# Editing a minibinder against a Gilvimarinus tetratricopeptide repeat protein

The target was a tetratricopeptide repeat protein from Gilvimarinus.

Target sequence: MSRSHDDTTNDNCSEPSSEISGLTRQVRRLCADGYRLYDSAEYRLALRSFYQAWLIIPKPQTQHIEAGWVLTAIGDSYFRLGQYEQGAESLQSALCCPTAEQSPFVQLRLGQCLWQIGRHAEARKCLFHAYQSQGENLFATELECYRKAIEDLLPHD

Starting binder: MSEEIKELLLKLRKLRRKIQFAEEEDKAPIKLEHLKVVESKLAEAEKEVKELKEAGDYKQAEKSHRIFMKIAEQNLKQPGIPEFMEKLKNQ

The two are predicted to dock like this:
Amino acid sequence: MSRSHDDTTNDNCSEPSSEISGLTRQVRRLCADGYRLYDSAEYRLALRSFYQAWLIIPKPQTQHIEAGWVLTAIGDSYFRLGQYEQGAESLQSALCCPTAEQSPFVQLRLGQCLWQIGRHAEARKCLFHAYQSQGENLFATELECYRKAIEDLLPHD
Amino acid sequence: MSEEIKELLLKLRKLRRKIQFAEEEDKAPIKLEHLKVVESKLAEAEKEVKELKEAGDYKQAEKSHRIFMKIAEQNLKQPGIPEFMEKLKNQ
Repeated sequence: MSRSHDDTTNDNCSEPSSEISGLTRQVRRLCADGYRLYDSAEYRLALRSFYQAWLIIPKPQTQHIEAGWVLTAIGDSYFRLGQYEQGAESLQSALCCPTAEQSPFVQLRLGQCLWQIGRHAEARKCLFHAYQSQGENLFATELECYRKAIEDLLPHD
Repeated sequence: MSEEIKELLLKLRKLRRKIQFAEEEDKAPIKLEHLKVVESKLAEAEKEVKELKEAGDYKQAEKSHRIFMKIAEQNLKQPGIPEFMEKLKNQ
């Protein structure tokens, strides 16, 4: 009987990575379902799928890259519903997650939510950060008011 | 013109998001990094077209607009993309 402890099939069957991969796969499927609903403008139904994804992420959730995906999707869906305070809360939490903390899209949506609830100084910081990162890539599809909110901070061209 | 660029950019972002969360992401016919580049170039094209119009060069503005629109549309119609998108509708 060899070292079954070291030779537990978990590691040899990609268990350390596959258990994380299993979580990742489940979260991806729920996000895909949510975004299918989102793309049909069914934002409240999309939120149900995204919250299901949130519930399966182990605590502390913000240490997982998947939490960044999910919180971003939740915040974006609240933005589409006009529920800007809930959107801001979710997007602020996404900034605590790996990779999402560096996402210009998260900064854009957070800034948009904050702007709509009247927290303009905070909104301008987020919007400017998003613009510095990706400029027209992010803002080209958005209402002009968000670019105008930071227009005085931009180079004159 | 700006509305057409906006619509295509939204379609590209939707495609990228669908690939990102597909069960077979690594089998998508186009890579996420490539789509990000195309999106960035399309957004830059909108700025370029605006600047050309402001300079009064409407002929070059229209030419640039059509070139970038065609590039974006070609990426959306690459072999395998329509079939991949159809598979995702049932996911």

All structures and binding outcomes here were computed predictions, and none was measured in an experiment.

## Design 1: E39A and H65F

With E39A in binder helix 2 and H65F in helix 3, computed binding went up sharply. Binder E39 had only grazed target N137, while A39, H65 and F65 made no lasting target contact. The binder shifted: its L9 met target N137, and its R13 formed a salt bridge with target E142 while approaching the like-charged target R109. Binder R13 lost its hydrogen bond to the target's N137 backbone, and binder Q20 and E25 released target R28.

The benefit was probably indirect and could not be assigned to either edit alone. Both were carried forward in the running best.

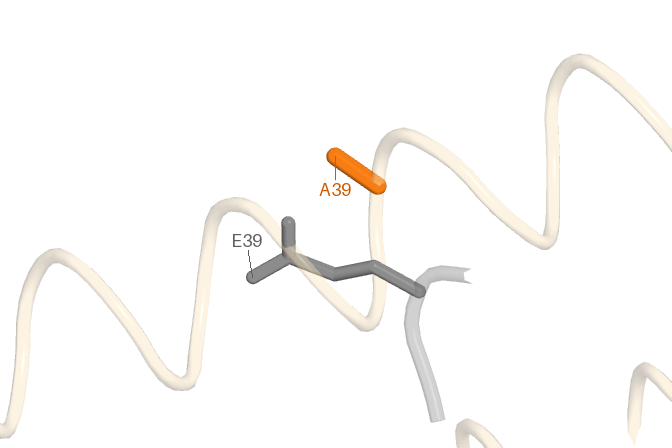
E39A, with the old binder laid onto the new pose, the old side chain gray and the new one orange; target residues, blue in close-ups, were too distant to draw. The close-ups each come from a single predicted structure, whose polar contacts are dashed; the description keeps to bonds found in a majority of the models.

## Design 2: K77N

K77N, in binder helix 3, greatly underperformed the running best in silico and was dropped. Neither side chain held a target contact. Elsewhere, binder K6 left target T141, and binder Q74 lost hydrogen bonds to target N137 and the Q134 backbone. Asparagine favors helices less than lysine does, so it may have unsettled helix 3.

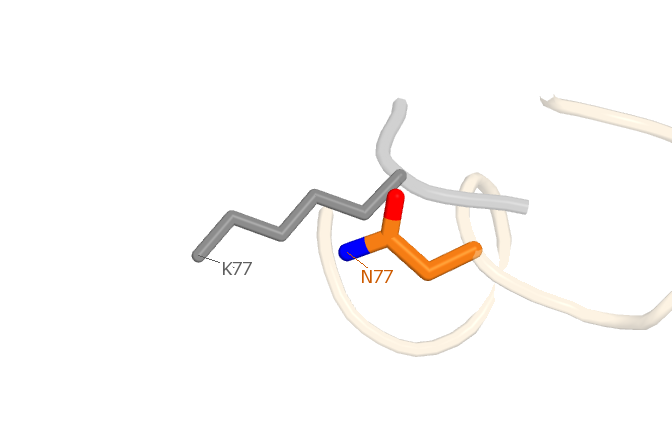
K77N, with the old binder laid onto the new pose and no target residue near enough to draw.

## Design 3: F21Y

Computed binding fell steeply with F21Y in binder helix 1. F21 had nestled among target R28, C31, A32, Y35 and W69. Tyrosine kept those neighbors, but the pose moved, trading contacts elsewhere: binder K6, for example, went from target T141 to A140. The added hydroxyl may have fitted poorly against this largely nonpolar patch. F21 stayed.

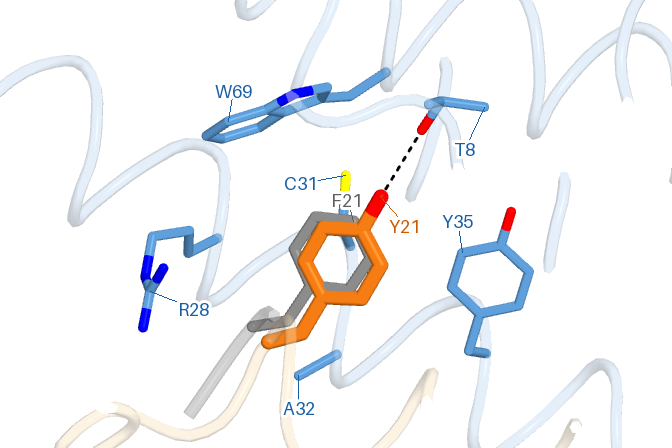
F21Y with target R28, C31, A32, Y35 and W69.

## Design 4: L9D

The helix 1 edit L9D sent computed binding far down and was discarded. Binder L9 had rested against target N137 and T141, whereas aspartate only brushed target A140 and T141. Binder Q74 also lost its hydrogen bond to the target's Q134 backbone. A short, charged side chain probably could not replace leucine's nonpolar packing.

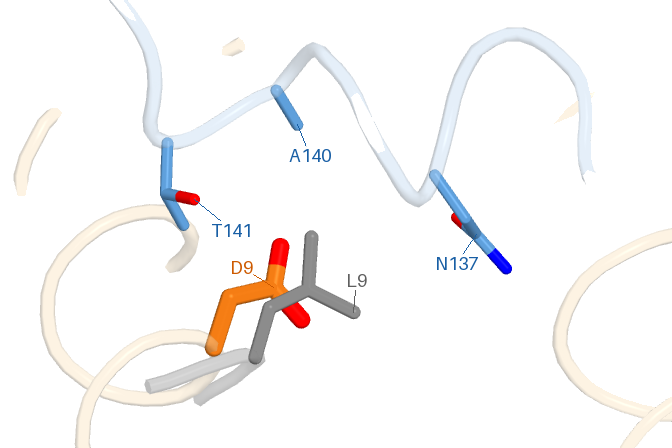
L9D beside target N137, A140 and T141.

## Design 5: L10K and K53E

L10K in helix 1, paired with K53E in helix 2, underperformed in silico, and neither was kept. Binder K10 lay against target T141 just as leucine had, and position 53 had no persistent target contact in either form. The contacts did not explain the decline.

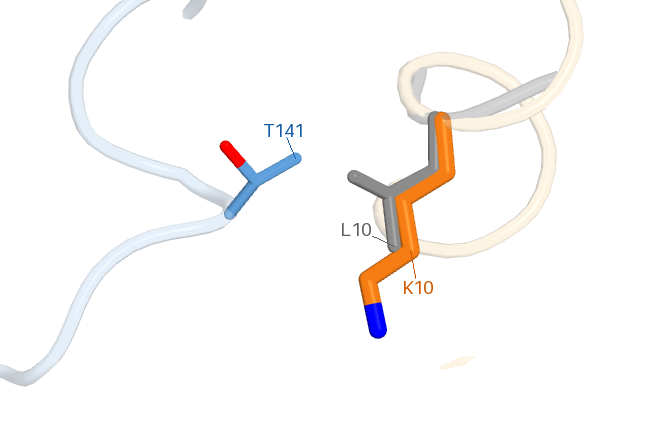
L10K beside target T141.

## Design 6: R17W and K27W

R17W in helix 1 and K27W in helix 2 lowered computed binding greatly and were rejected. Binder R17 had leaned on target Y35 and formed a salt bridge with target D39, while binder K27 had sat near the like-charged target R28. The variant could not be placed reliably. Losing the salt bridge may have outweighed any relief from repulsion, though either bulky ring could have interfered.

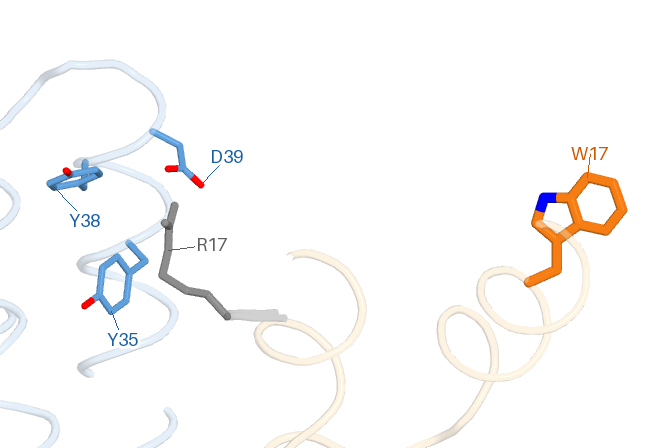
R17W laid onto the earlier pose, with target Y35, Y38 and D39.

## Design 7: L9M and R13D

Together, the helix 1 edits L9M and R13D underperformed by a wide margin in silico and were dropped. Binder L9 had touched target N137 and T141. Binder R13 had hydrogen-bonded to target T141 and paired with E142, despite the target's nearby R80 and R109. No dependable pose emerged. Aspartate might have repelled target E142, but methionine's share in the loss remained unknown.

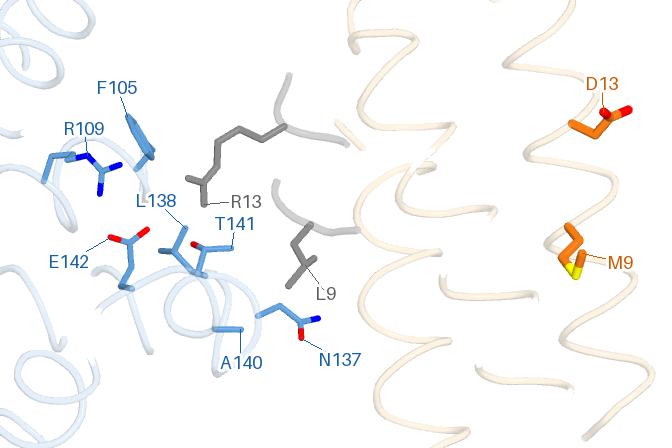
R13D and L9M laid onto the earlier pose, with target residues including R109, N137, T141 and E142.

## Design 8: K6Y and K14N

Computed binding dropped heavily with K6Y and K14N, both in helix 1, so neither was retained. Binder K6 had lain against target T141, and binder K14 against target D39. The variant's placement was uncertain. Removing a positive charge beside the acidic D39 was one plausible cause, and added bulk at binder position 6 another.

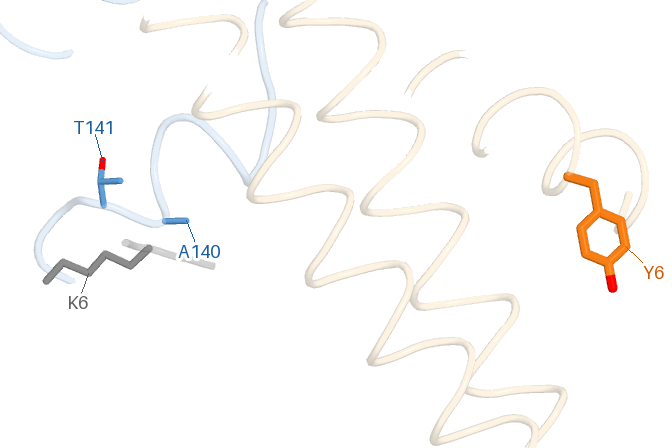
K6Y laid onto the earlier pose, with target A140 and T141.

## Design 9: E62R

E62R, in binder helix 3, left computed binding about level. Neither glutamate nor arginine engaged the target steadily, which probably explained why a charge reversal was tolerated. The running best kept E62.

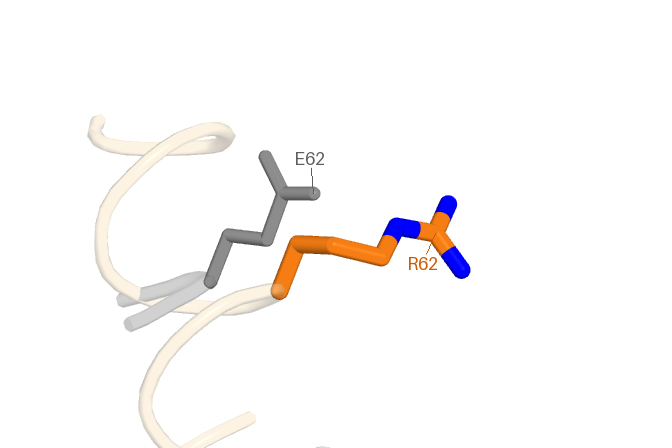
E62R, with no target residue close enough to draw.

## Design 10: R13Y

The helix 1 edit R13Y markedly underperformed in silico and was set aside. Tyrosine still touched target T141, but arginine's hydrogen bond to it and salt bridge with target E142 were gone. The pose shifted, separating binder K6 from target T141 and binder L9 from target N137. In line with design 7, this suggested that the site favored a long, positive hydrogen-bond donor.

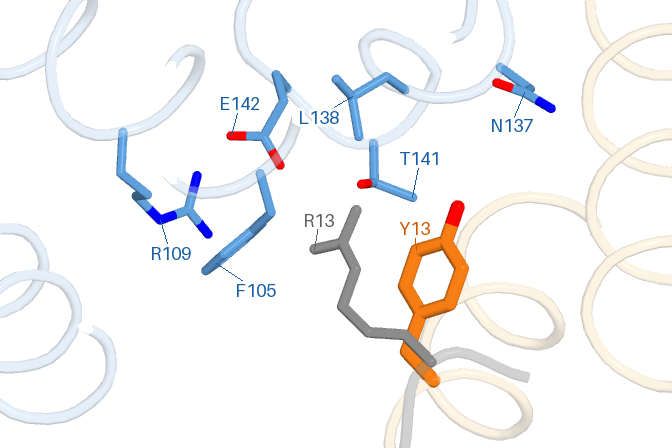
R13Y with target F105, R109, N137, L138, T141 and E142.

## Design 11: F21W

F21W brought computed binding far below that of the running best and was not kept. Binder F21 had fitted against target R28, C31, A32, Y35 and W69, but the tryptophan variant found no convincing pose. Its double ring may have been too large for the patch.

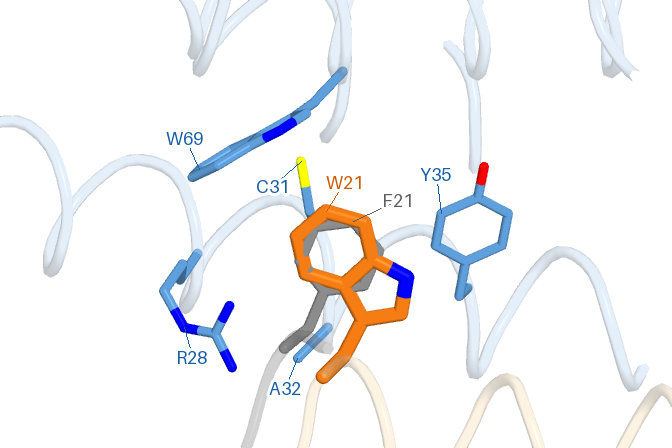
F21W with target R28, C31, A32, Y35 and W69.

## Design 12: F21R

With F21R, the binder underperformed severely in silico, and phenylalanine stayed. The modelled complex was too uncertain to assign new contacts. Arginine would have put a charge against nonpolar target A32 and W69 and near positive target R28, both likely unfavorable.

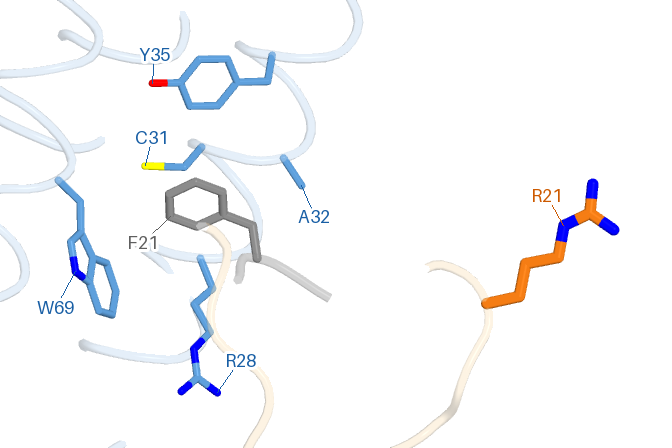
F21R laid onto the earlier pose, with target R28, C31, A32, Y35 and W69.

## Design 13: R17F

R17F, in helix 1, caused a large fall in computed binding and was discarded. No reliable pose was obtained. Phenylalanine could in principle have packed against target Y35, but could not replace arginine's salt bridge with target D39. This single edit supported the inference from design 6 that charge mattered here.

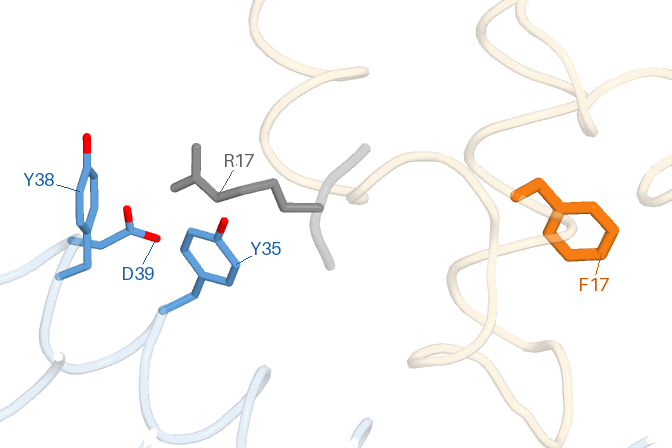
R17F laid onto the earlier pose, with target Y35, Y38 and D39.

## Design 14: K41F

K41F, in binder helix 2, strongly outperformed the running best in silico. Neither residue made a lasting target contact, but binder I67 and I71 in helix 3 now rested on target E136, and binder R13 gained a hydrogen bond to the target's L138 backbone. Meanwhile, binder K6 left target T141, binder L9 left target N137, and binder Q74 lost its hydrogen bond to the target's Q134 backbone.

Phenylalanine may have altered how the binder's helices packed together, and thus how they met the target. K41F joined E39A and H65F in the new running best.

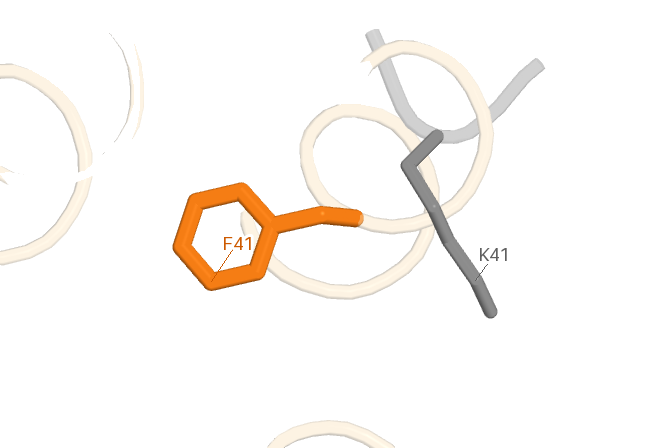
K41F, with no target residue close enough to draw.

## Design 15: Q74V

Computed binding was essentially unchanged by Q74V in helix 3. Valine lay against target Q134 as glutamine had, suggesting that the amide added little in this pose. The running best retained Q74.

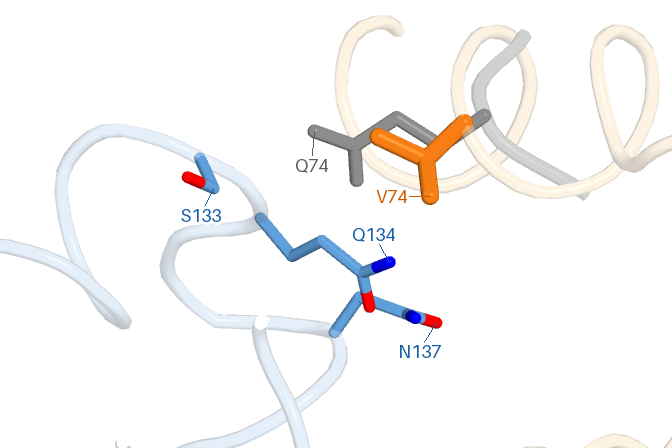
Q74V beside target S133, Q134 and N137.

## Design 16: L9E and F21I

Combining L9E and F21I in helix 1 drove computed binding far down, and neither was carried forward. Binder E9 lost leucine's packing against target T141 and only skimmed target N137. Binder I21 kept target C31, A32 and W69 and made a backbone hydrogen bond with target R28, but no longer packed against R28 or Y35.

Elsewhere, binder Q20 reached target W69 and binder E25 paired with target R25, while binder I71 lost target E136 and binder N75 its hydrogen bond to target N137. Poorer packing at either edited position could have caused the fall.

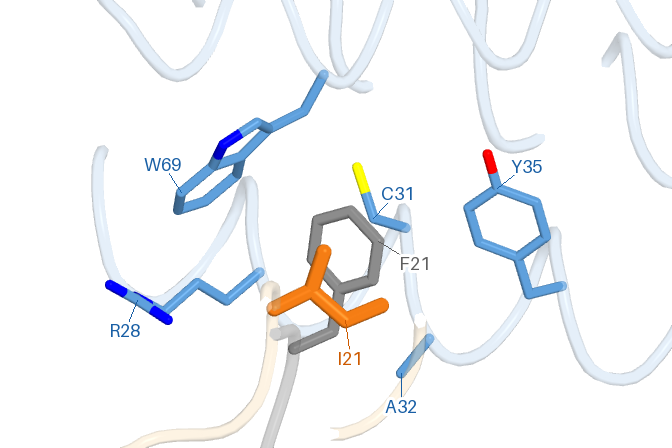
F21I with target R28, C31, A32, Y35 and W69.

## The overall best design

Design 14, carrying E39A, K41F and H65F, was the best and far outperformed the starting binder in silico. Its interface was predicted with confidence.

Final binder: MSEEIKELLLKLRKLRRKIQFAEEEDKAPIKLEHLKVVASFLAEAEKEVKELKEAGDYKQAEKSFRIFMKIAEQNLKQPGIPEFMEKLKNQ

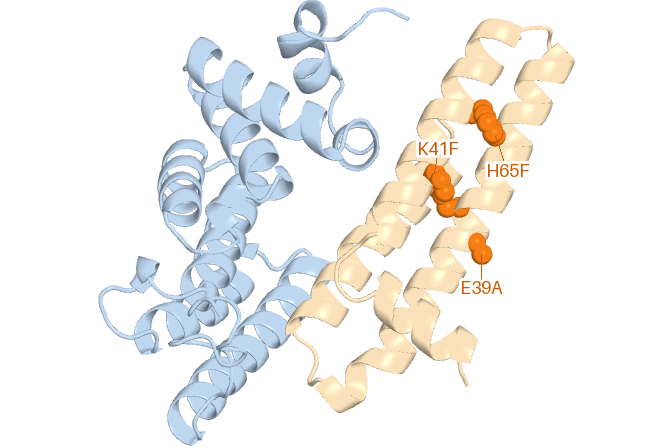
The final complex, with the target pale blue, the binder pale orange and side chains differing from the start as orange spheres.

## What this target wanted from a binder

The predictions favored an interface carried by binder helix 1. Position 21 preferred phenylalanine against the target patch around A32, Y35 and W69. Positions 13 and 17 preferred arginine, pairing with target E142 and D39 respectively. Leucine at position 9 packed against target T141. Binder L10 and K14 also made contact but were edited only alongside other positions. Helix 3 added I67, I71, Q74 and N75 along target Q134, E136 and N137, with valine tolerated at position 74.

The predictions disfavored larger or more polar side chains at binder position 21, aromatic replacements for either arginine, aspartate at position 9 and asparagine at position 77. The computed gains came from leaving the main contact residues intact and placing nonpolar side chains at supporting positions in helices 2 and 3, where they made no steady contact with the target.